# Mutating a helical minibinder against peptidase M15

The binder covers a largely nonpolar surface of a bacterial peptidase M15, formed by one face of a helix and the strands and loops beside it. An 88-residue minibinder meets this surface mainly through its first and fourth helices. All structures and outcomes here are computed, and none has been measured.

Target sequence: MQLEHFSLDEFKCKHCGKVLMKEEFLSMLDKARDLADVPFVITSGYRCEKHNRNVGGTPNSSHIKGYAADIATRNSADRFKIVFGLIMAGFRRIGIGEDFVHVDNDPEKPSGVVWTYYKKKK

Starting binder: GEESLKELMKERWKKHMKPMLKKVFSKNEEQKKSLEELSKAIEKGDIKEFLKLMQEMEKKFKGNATFEKLILLLTVFIIMAMDEAEDD

A model of the two together, with the target as the first chain:
């Protein structure tokens, strides 16, 4: 697989070292990076079942399936550009954290959703 | 509060949102009109009108993939602006 903006090692599981990412996800993420025109710092990609449990992930986590990544957001300007690139590339599932954005294209989950991790006020 | 949100949304719209949307949502007259209406509302600080326009577009363009992307992006834009304004 050829990616313009990423190496596969950026997505490796921190516990087992494997990179079991779906090719379609990585291709779409590469397109998103190009559209956003800012660096994506990947803080989590593929997670093996043990690592997923250790970080509090659910058993059906999109990270286990290789459909997800978490991208660091250091400031408001970059966060906005990152989310723009993700949506324009075709991603329809976006989770907003205080200092990261979760993105996935998991076909087994509802499409067209945005959620937050740390502020549930509305 | 509300004034902080208005100014933050105006700043973020001008600097980031509008230029990027022009690249993608200016391919036909419907897209151009929608972007112009959204821009006018936010540049005046009229958040109620901005939200009303979003609701109208969501209903009018239901099932249209391009406008569904736009609505999702605008939703995120609002969420992030509200979150940032509350921290002030």
């Amino acid at each position: 697989m050829q990616l313009e903006h990423f190496s596969l090692d950026e997505f490796k599981c921190k516990h087992c070292g494997k990179v079991l990412m779906k090719e379609e996800f990585l291709s779409m993420l590469d397109k998103a990076r190009d559209l956003a025109d800012v660096p994506f710092v990947i803080t989590s990609g593929y997670r093996c079942e043990k690592h997923n449990r250790n970080v509090g992930g659910t058993p059906n986590s999109s990270h286990i399936k290789g459909y997800a990544a978490d991208i660091a957001t250091r400031n408001s300007a970059d966060r906005f550009k990152i989310v723009f690139g993700l949506i324009m590339a075709g991603f329809r599932r976006i989770g907003i954290g205080e200092d990261f954005v979760h993105v996935d294209n998991d076909p087994e989950k509802p499409s067209g959703v945005v959620w937050t991790y740390y502020k549930k006020k509305k | 509060g509300e004034e902080s949100l208005k100014e933050l949304m105006k700043e973020r719209w001008k600097k980031h949102m509008k230029p990027m949307l022009k690249k993608v949502f200016s391919k036909n007259e419907e897209q151009k009109k929608s972007l112009e209406e959204l821009s006018k509302a936010i540049e005046k600080g009229d958040i109620k009108e901005f939200l009303k326009l979003m609701q109208e577009m969501e209903k009018k363009f239901k099932g249209n993939a391009t406008f569904e992307k736009l609505i999702l992006l605008l939703t995120v834009f609002i969420i992030m602006a509200m979150d940032e304004a509350e921290d002030d």

Each step mutates the running best, initially the starting binder, and is compared with it.

## Step 1: Met82→Lys

Problem: What does Met82→Lys, in the binder's helix 4, do?

Solution: Predicted affinity rises, and the mutation is kept. Neither side chain touches the target consistently, so the contacts leave the gain unexplained.

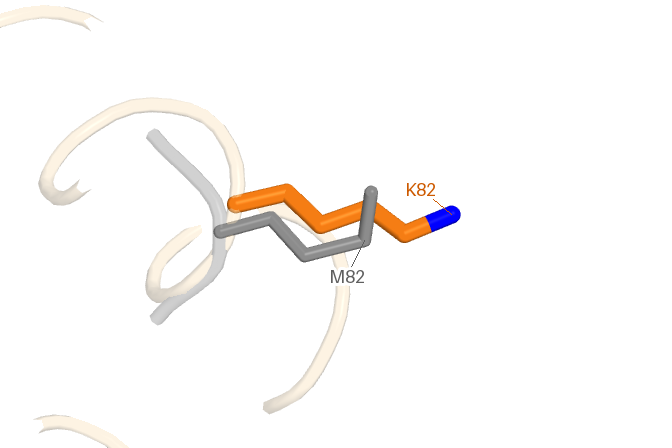
Met82→Lys has no target residue near enough to draw; close-ups show old side chains in gray, new ones in orange and target residues in blue. The close-ups each come from a single predicted structure, whose polar contacts are dashed; the discussion ignores those that don't recur across predictions.

## Step 2: Leu73→Met

Problem: How does Leu73→Met, in helix 4, fare?

Solution: It comes out behind in the prediction and is dropped. Methionine keeps leucine's contacts with target Phe84 and Ile87 and adds Met88, while binder Met17 and Met80 also gain contacts. Branched, less flexible leucine may simply fit this nonpolar spot better.

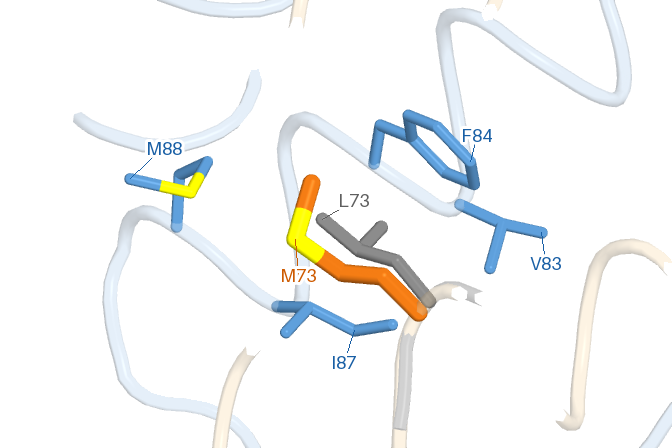
Leu73→Met with target Val83, Phe84, Ile87 and Met88.

## Step 3: Met20→Leu

Problem: What follows from Met20→Leu, in helix 1?

Solution: The swap is predicted to be harmless, but brings no gain and is not adopted. Methionine lies against target Phe80, Lys81 and Phe84, whereas leucine reaches only Phe84. That contact may be all this position needs.

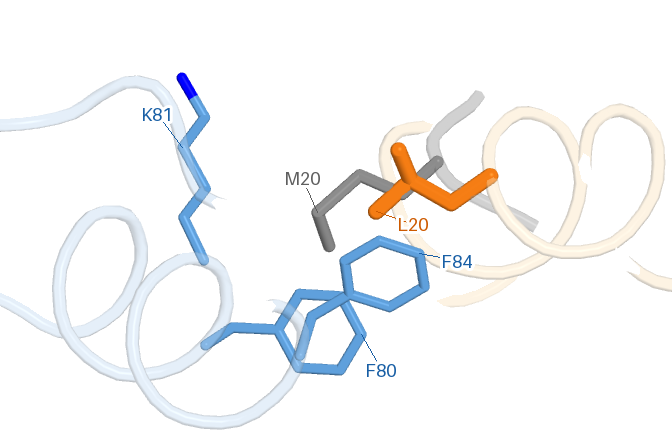
Met20→Leu with target Phe80, Lys81 and Phe84.

## Step 4: His16→Glu

Problem: Does His16→Glu, in helix 1, help or hurt?

Solution: It is predicted to be helpful and joins the running best. Histidine rests on target Ala77, while glutamate only grazes Ala77 and Phe80. Elsewhere, binder Asp83 gains a salt bridge to target Lys120, and binder Phe77 leaves target Phe80. These mixed shifts offer no clear cause.

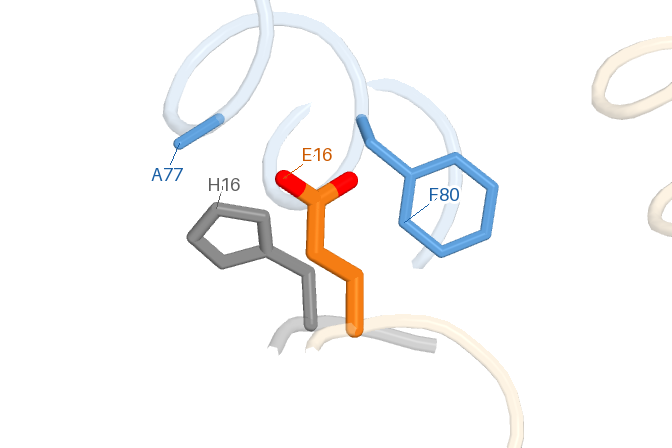
His16→Glu with target Ala77 and Phe80.

## Step 5: Lys69→Phe/Leu73→Trp/Asp83→Ala

Problem: How does helix 4 take Lys69→Phe/Leu73→Trp/Asp83→Ala?

Solution: Predicted affinity falls sharply, and the set is rejected. The model cannot place this variant reliably. In the running best, Lys69 hydrogen-bonds to the backbone of target Met88, Leu73 covers target Phe84 and Ile87, and Asp83 pairs with target Lys120. The new rings may crowd the target helix, but no mutation is isolated.

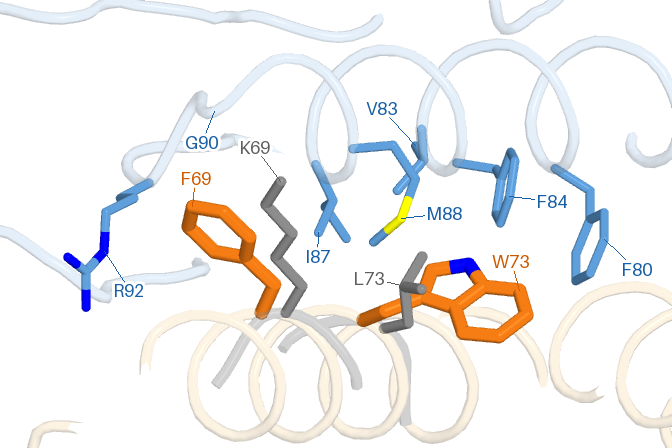
Leu73→Trp and Lys69→Phe with target residues including Phe84, Ile87 and Met88.

## Step 6: Lys69→Ser/Leu72→Phe/Glu86→Gln

Problem: What comes of Lys69→Ser/Leu72→Phe/Glu86→Gln, all in helix 4?

Solution: The result is a predicted loss, so the running best stands. Ser69 trades the hydrogen bond to the target's Met88 backbone for one to Arg92. Phe72 keeps target Ile87 and Arg92 but exchanges Val114 for Gly112 and Val113, and position 86 stays peripheral. Helix 1 contacts also rearrange, leaving the cause uncertain.

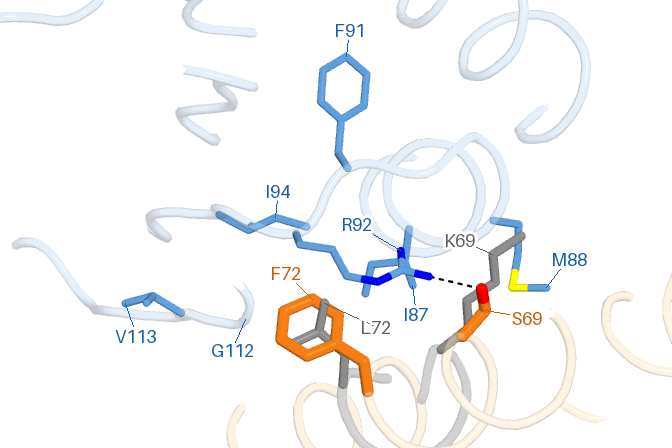
Leu72→Phe and Lys69→Ser with target residues including Ile87, Met88, Arg92 and Val113.

## Step 7: Val24→Ala/Val76→Ala/Asp87→His

Problem: What is the effect of Val24→Ala/Val76→Ala/Asp87→His, spanning helices 1 and 4?

Solution: The trio comes out ahead in the prediction and is carried forward. Ala24 keeps target Phe84 but loses Met88, Ala76 keeps target Val114 but loses Val83, and His87 newly brushes target Glu98. Binder Arg12, Glu16 and Phe77 settle against target Phe80, while the bridge to target Lys120 disappears. Smaller side chains may let the helices seat differently, though credit belongs to the set.

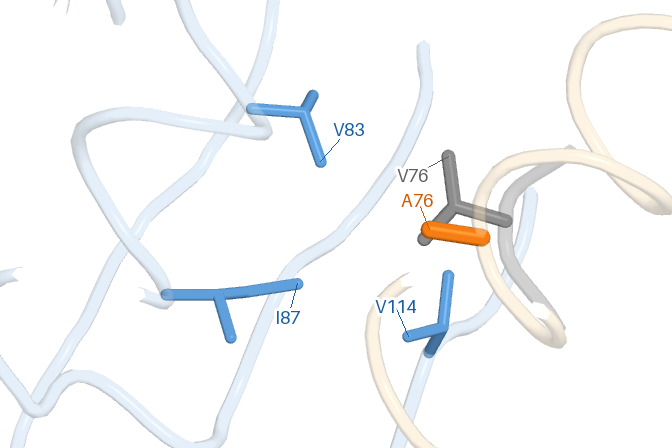
Val76→Ala with target Val83, Ile87 and Val114.

## Step 8: Phe25→Met

Problem: What does Phe25→Met do in the loop after helix 1?

Solution: Predicted affinity falls, and phenylalanine stays. Its ring rests on target Met88, whereas methionine finds no lasting contact, and neighboring binder Ala24 loses target Phe84. A broad, rigid ring probably holds this edge better.

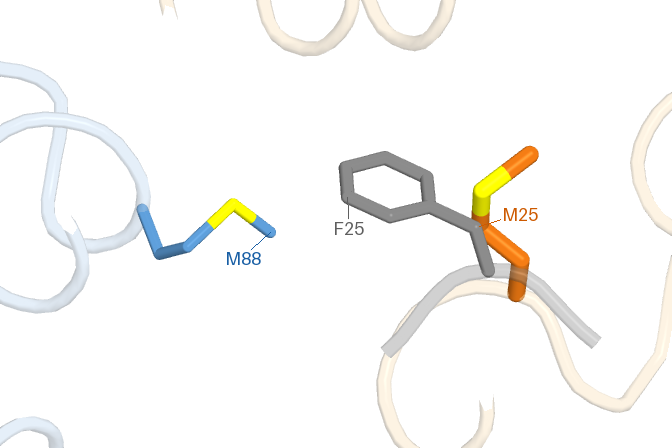
Phe25→Met with target Met88.

## Step 9: Asp83→Ala

Problem: How does Asp83→Ala, in helix 4, fare alone?

Solution: Predicted affinity is about unchanged, and aspartate remains. Alanine still touches target Tyr118, but gives up a hydrogen bond to it and a salt bridge to target Arg79. Those bonds may barely repay the cost of shedding water. This also points toward the aromatic mutations in step 5, although the background differs.

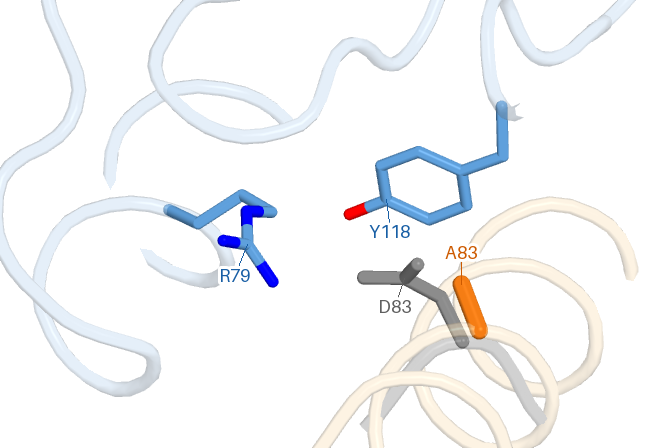
Asp83→Ala with target Arg79 and Tyr118.

## Step 10: Ala24→Gln/Leu72→Asp/Ala76→Pro

Problem: Where does Ala24→Gln/Leu72→Asp/Ala76→Pro, in helices 1 and 4, leave the design?

Solution: It finishes far behind in the prediction and is discarded. No dependable pose emerges. Ala24 normally touches target Phe84, while Leu72 and Ala76 share target Val114. Polar groups on nonpolar surface and a proline within a helix could each contribute.

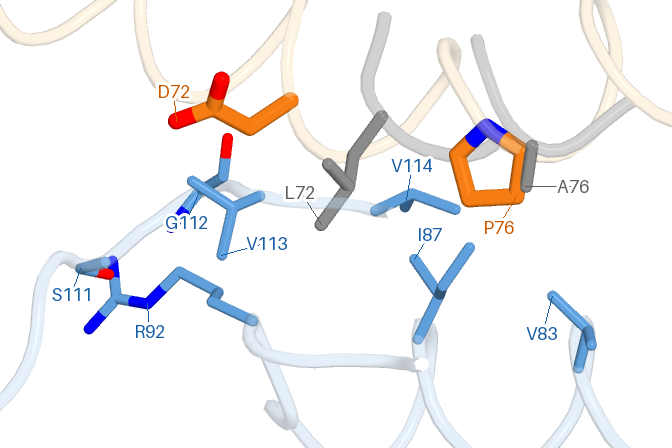
Leu72→Asp and Ala76→Pro with target residues including Val83, Ile87, Arg92 and Val114.

## Step 11: Glu84→Lys

Problem: What does the charge reversal Glu84→Lys, in helix 4, produce?

Solution: A large predicted loss follows, so glutamate stays. Glutamate hydrogen-bonds to target Ser76, which lysine hardly reaches, and binder Arg12, Glu16 and Met20 each lose a contact. A hydrogen-bond acceptor probably anchors this end, and nearby target Arg79 may also repel lysine.

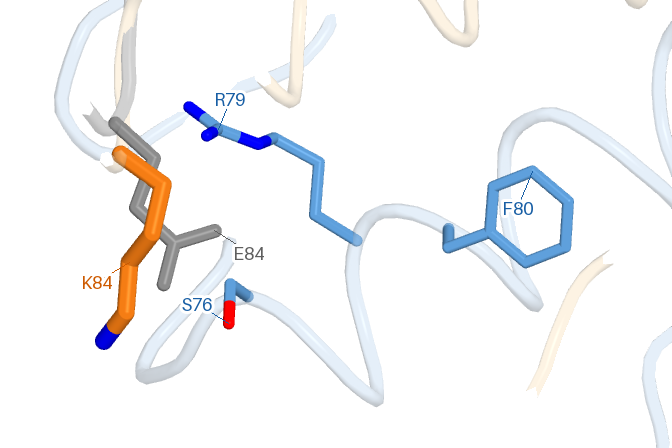
Glu84→Lys with target Ser76, Arg79 and Phe80.

## Step 12: Phe25→Asn/Leu72→Arg/Glu84→Leu

Problem: How does Phe25→Asn/Leu72→Arg/Glu84→Leu, in the loop and helix 4, compare?

Solution: It is predicted to be very harmful and is set aside. Its placement is uncertain, but it removes the ring on target Met88, the leucine between target Ile87 and Val114, and the acceptor for target Ser76. Steps 8 and 11 suggest that Leu72→Arg need not be the only liability.

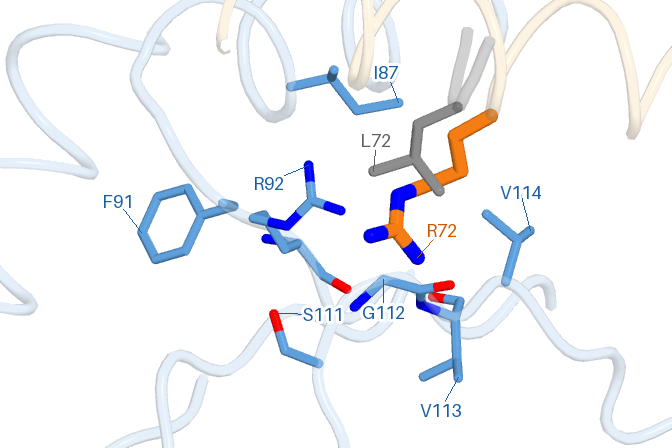
Leu72→Arg, laid onto the earlier design's pose, with target residues including Ile87, Arg92 and Val114.

## Step 13: Arg12→Lys/Leu72→Glu/Phe77→Leu

Problem: What happens with Arg12→Lys/Leu72→Glu/Phe77→Leu, in helices 1 and 4?

Solution: Predicted affinity falls steeply, and none is kept. The model settles on no trustworthy arrangement. Arg12 ordinarily hydrogen-bonds to target Ser76 and, with Phe77, covers target Phe80. Weakening that cover or burying a charge at binder position 72 could explain the loss.

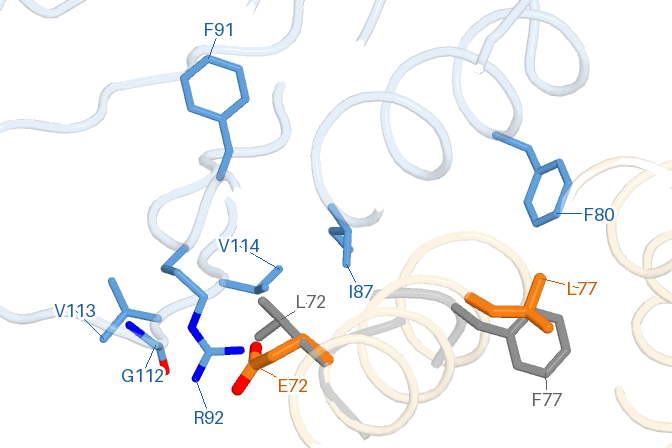
Leu72→Glu and Phe77→Leu with target residues including Phe80, Ile87, Arg92 and Val114.

## Step 14: Phe25→Met/Lys69→Gln/Ala81→Phe

Problem: What results from Phe25→Met/Lys69→Gln/Ala81→Phe, in the loop and helix 4?

Solution: The combination brings a large predicted loss and is dropped. Gln69 hydrogen-bonds to the backbones of both target Ile87 and Met88, and Phe81 leans on target Phe80, which alanine only skims. However, Met25 again misses target Met88, and binder Glu16, Met20 and Ala24 lose contacts. Gains on helix 4 may come at helix 1's expense.

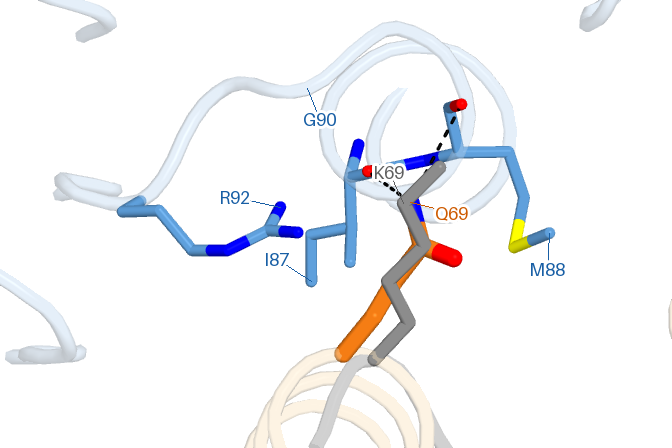
Lys69→Gln with target Ile87, Met88, Gly90 and Arg92.

## Step 15: Ala24→Gly/Leu72→Phe/Asp83→Pro

Problem: How do helices 1 and 4 respond to Ala24→Gly/Leu72→Phe/Asp83→Pro?

Solution: The variant comes out far behind in the prediction and is rejected. Without a credible pose, its contacts are unknown. Gly24 lacks the methyl that meets target Phe84, and Phe72 adds bulk beside target Ile87. Since binder position 83 tolerates alanine, any harm from proline more likely reflects helix distortion than lost polar bonds.

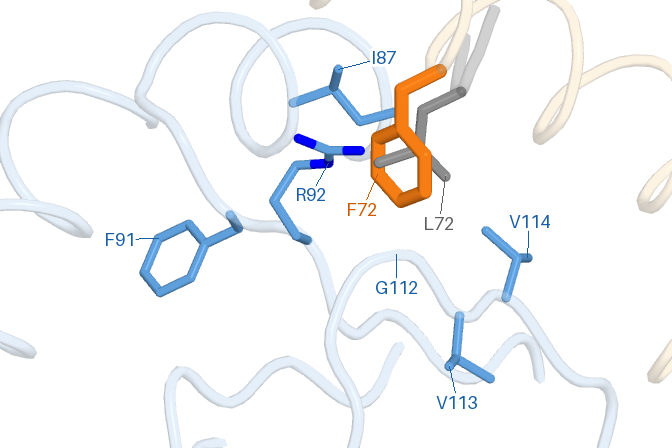
Leu72→Phe with target residues including Ile87, Arg92 and Val114.

## Step 16: Ile79→Val

Problem: What does trimming one carbon with Ile79→Val, in helix 4, do?

Solution: It yields a predicted gain and is adopted. Valine keeps isoleucine's contact with target Val114 and adds Ile96, while binder Thr75 now reaches Val114 too. The smaller side chain may let the helix lie closer to the target's strands.

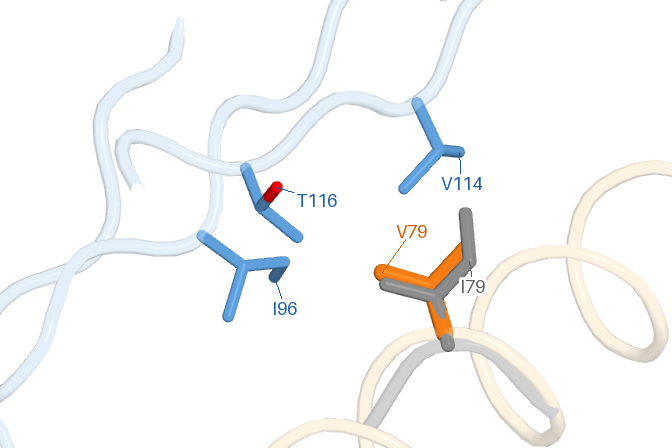
Ile79→Val with target Ile96, Val114 and Thr116.

## Step 17: Met20→Leu/Glu86→Asp/Asp88→Gln

Problem: What is the outcome of Met20→Leu/Glu86→Asp/Asp88→Gln, in helix 1 and at the binder's C-terminal end?

Solution: Predicted affinity rises, and all three are kept. Leu20 retains target Lys81 and Phe84 but loses Phe80, Asp86 newly skims target Tyr118, and position 88 still makes no stable contact. Met20→Leu alone is neutral in step 3, on an earlier background, and the contacts do not reveal the gain's source.

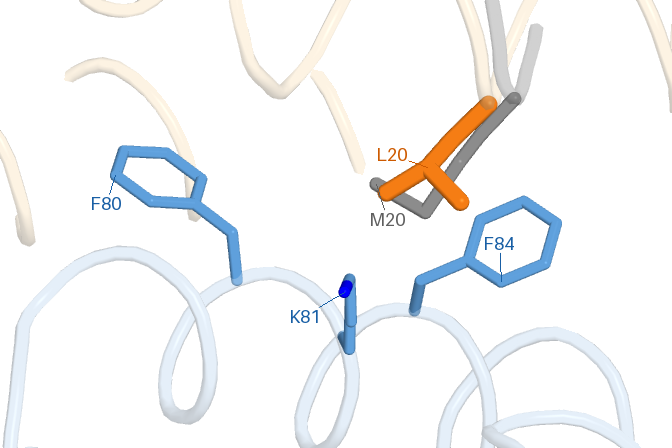
Met20→Leu with target Phe80, Lys81 and Phe84.

## What this target wants

The best design overall combines the mutations of steps 1, 4, 7, 16 and 17. It comes out far ahead of the start in the prediction, with a confidently modelled interface.

Final binder: GEESLKELMKERWKKEMKPLLKKAFSKNEEQKKSLEELSKAIEKGDIKEFLKLMQEMEKKFKGNATFEKLILLLTAFIVMAKDEADHQ

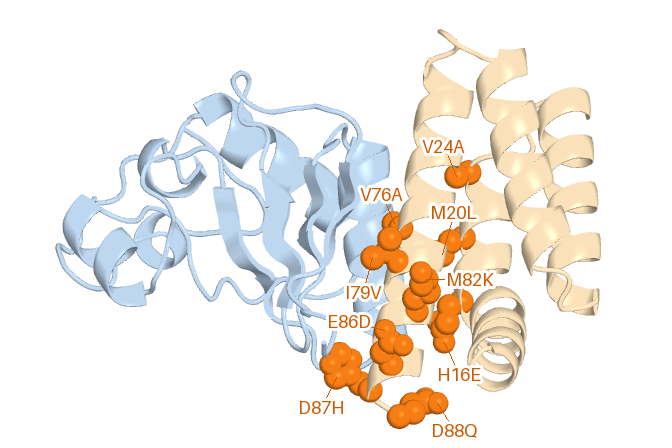
The final complex, with the target in pale blue, the binder in pale orange and side chains that differ from the start as orange spheres.

The predictions favor nonpolar cover for the target helix: binder Met17, Phe77 and Met80 on target Phe80, Leu20 and Leu73 on target Phe84, and an aromatic ring at binder position 25 on target Met88. Beside the strands, they favor binder Leu72 between target Ile87 and Val114, with compact Ala76 and Val79 against target Val114. Small alanine also suits binder position 24, though it and Ala76 arrive only as part of a set.

Among polar contacts, the predictions most clearly favor an acceptor at binder Glu84 for target Ser76, and they prefer glutamate to histidine at position 16. Binder Arg12 also bonds to target Ser76, and Lys69 to the target's Met88 backbone, but neither is tested alone. The salt bridge from binder Asp83 appears dispensable.

The predictions disfavor methionine at binder positions 25 and 73 and lysine at 84. With less certainty, because these mutations come in groups, they also argue against charge or extra bulk at 72 and proline in helix 4.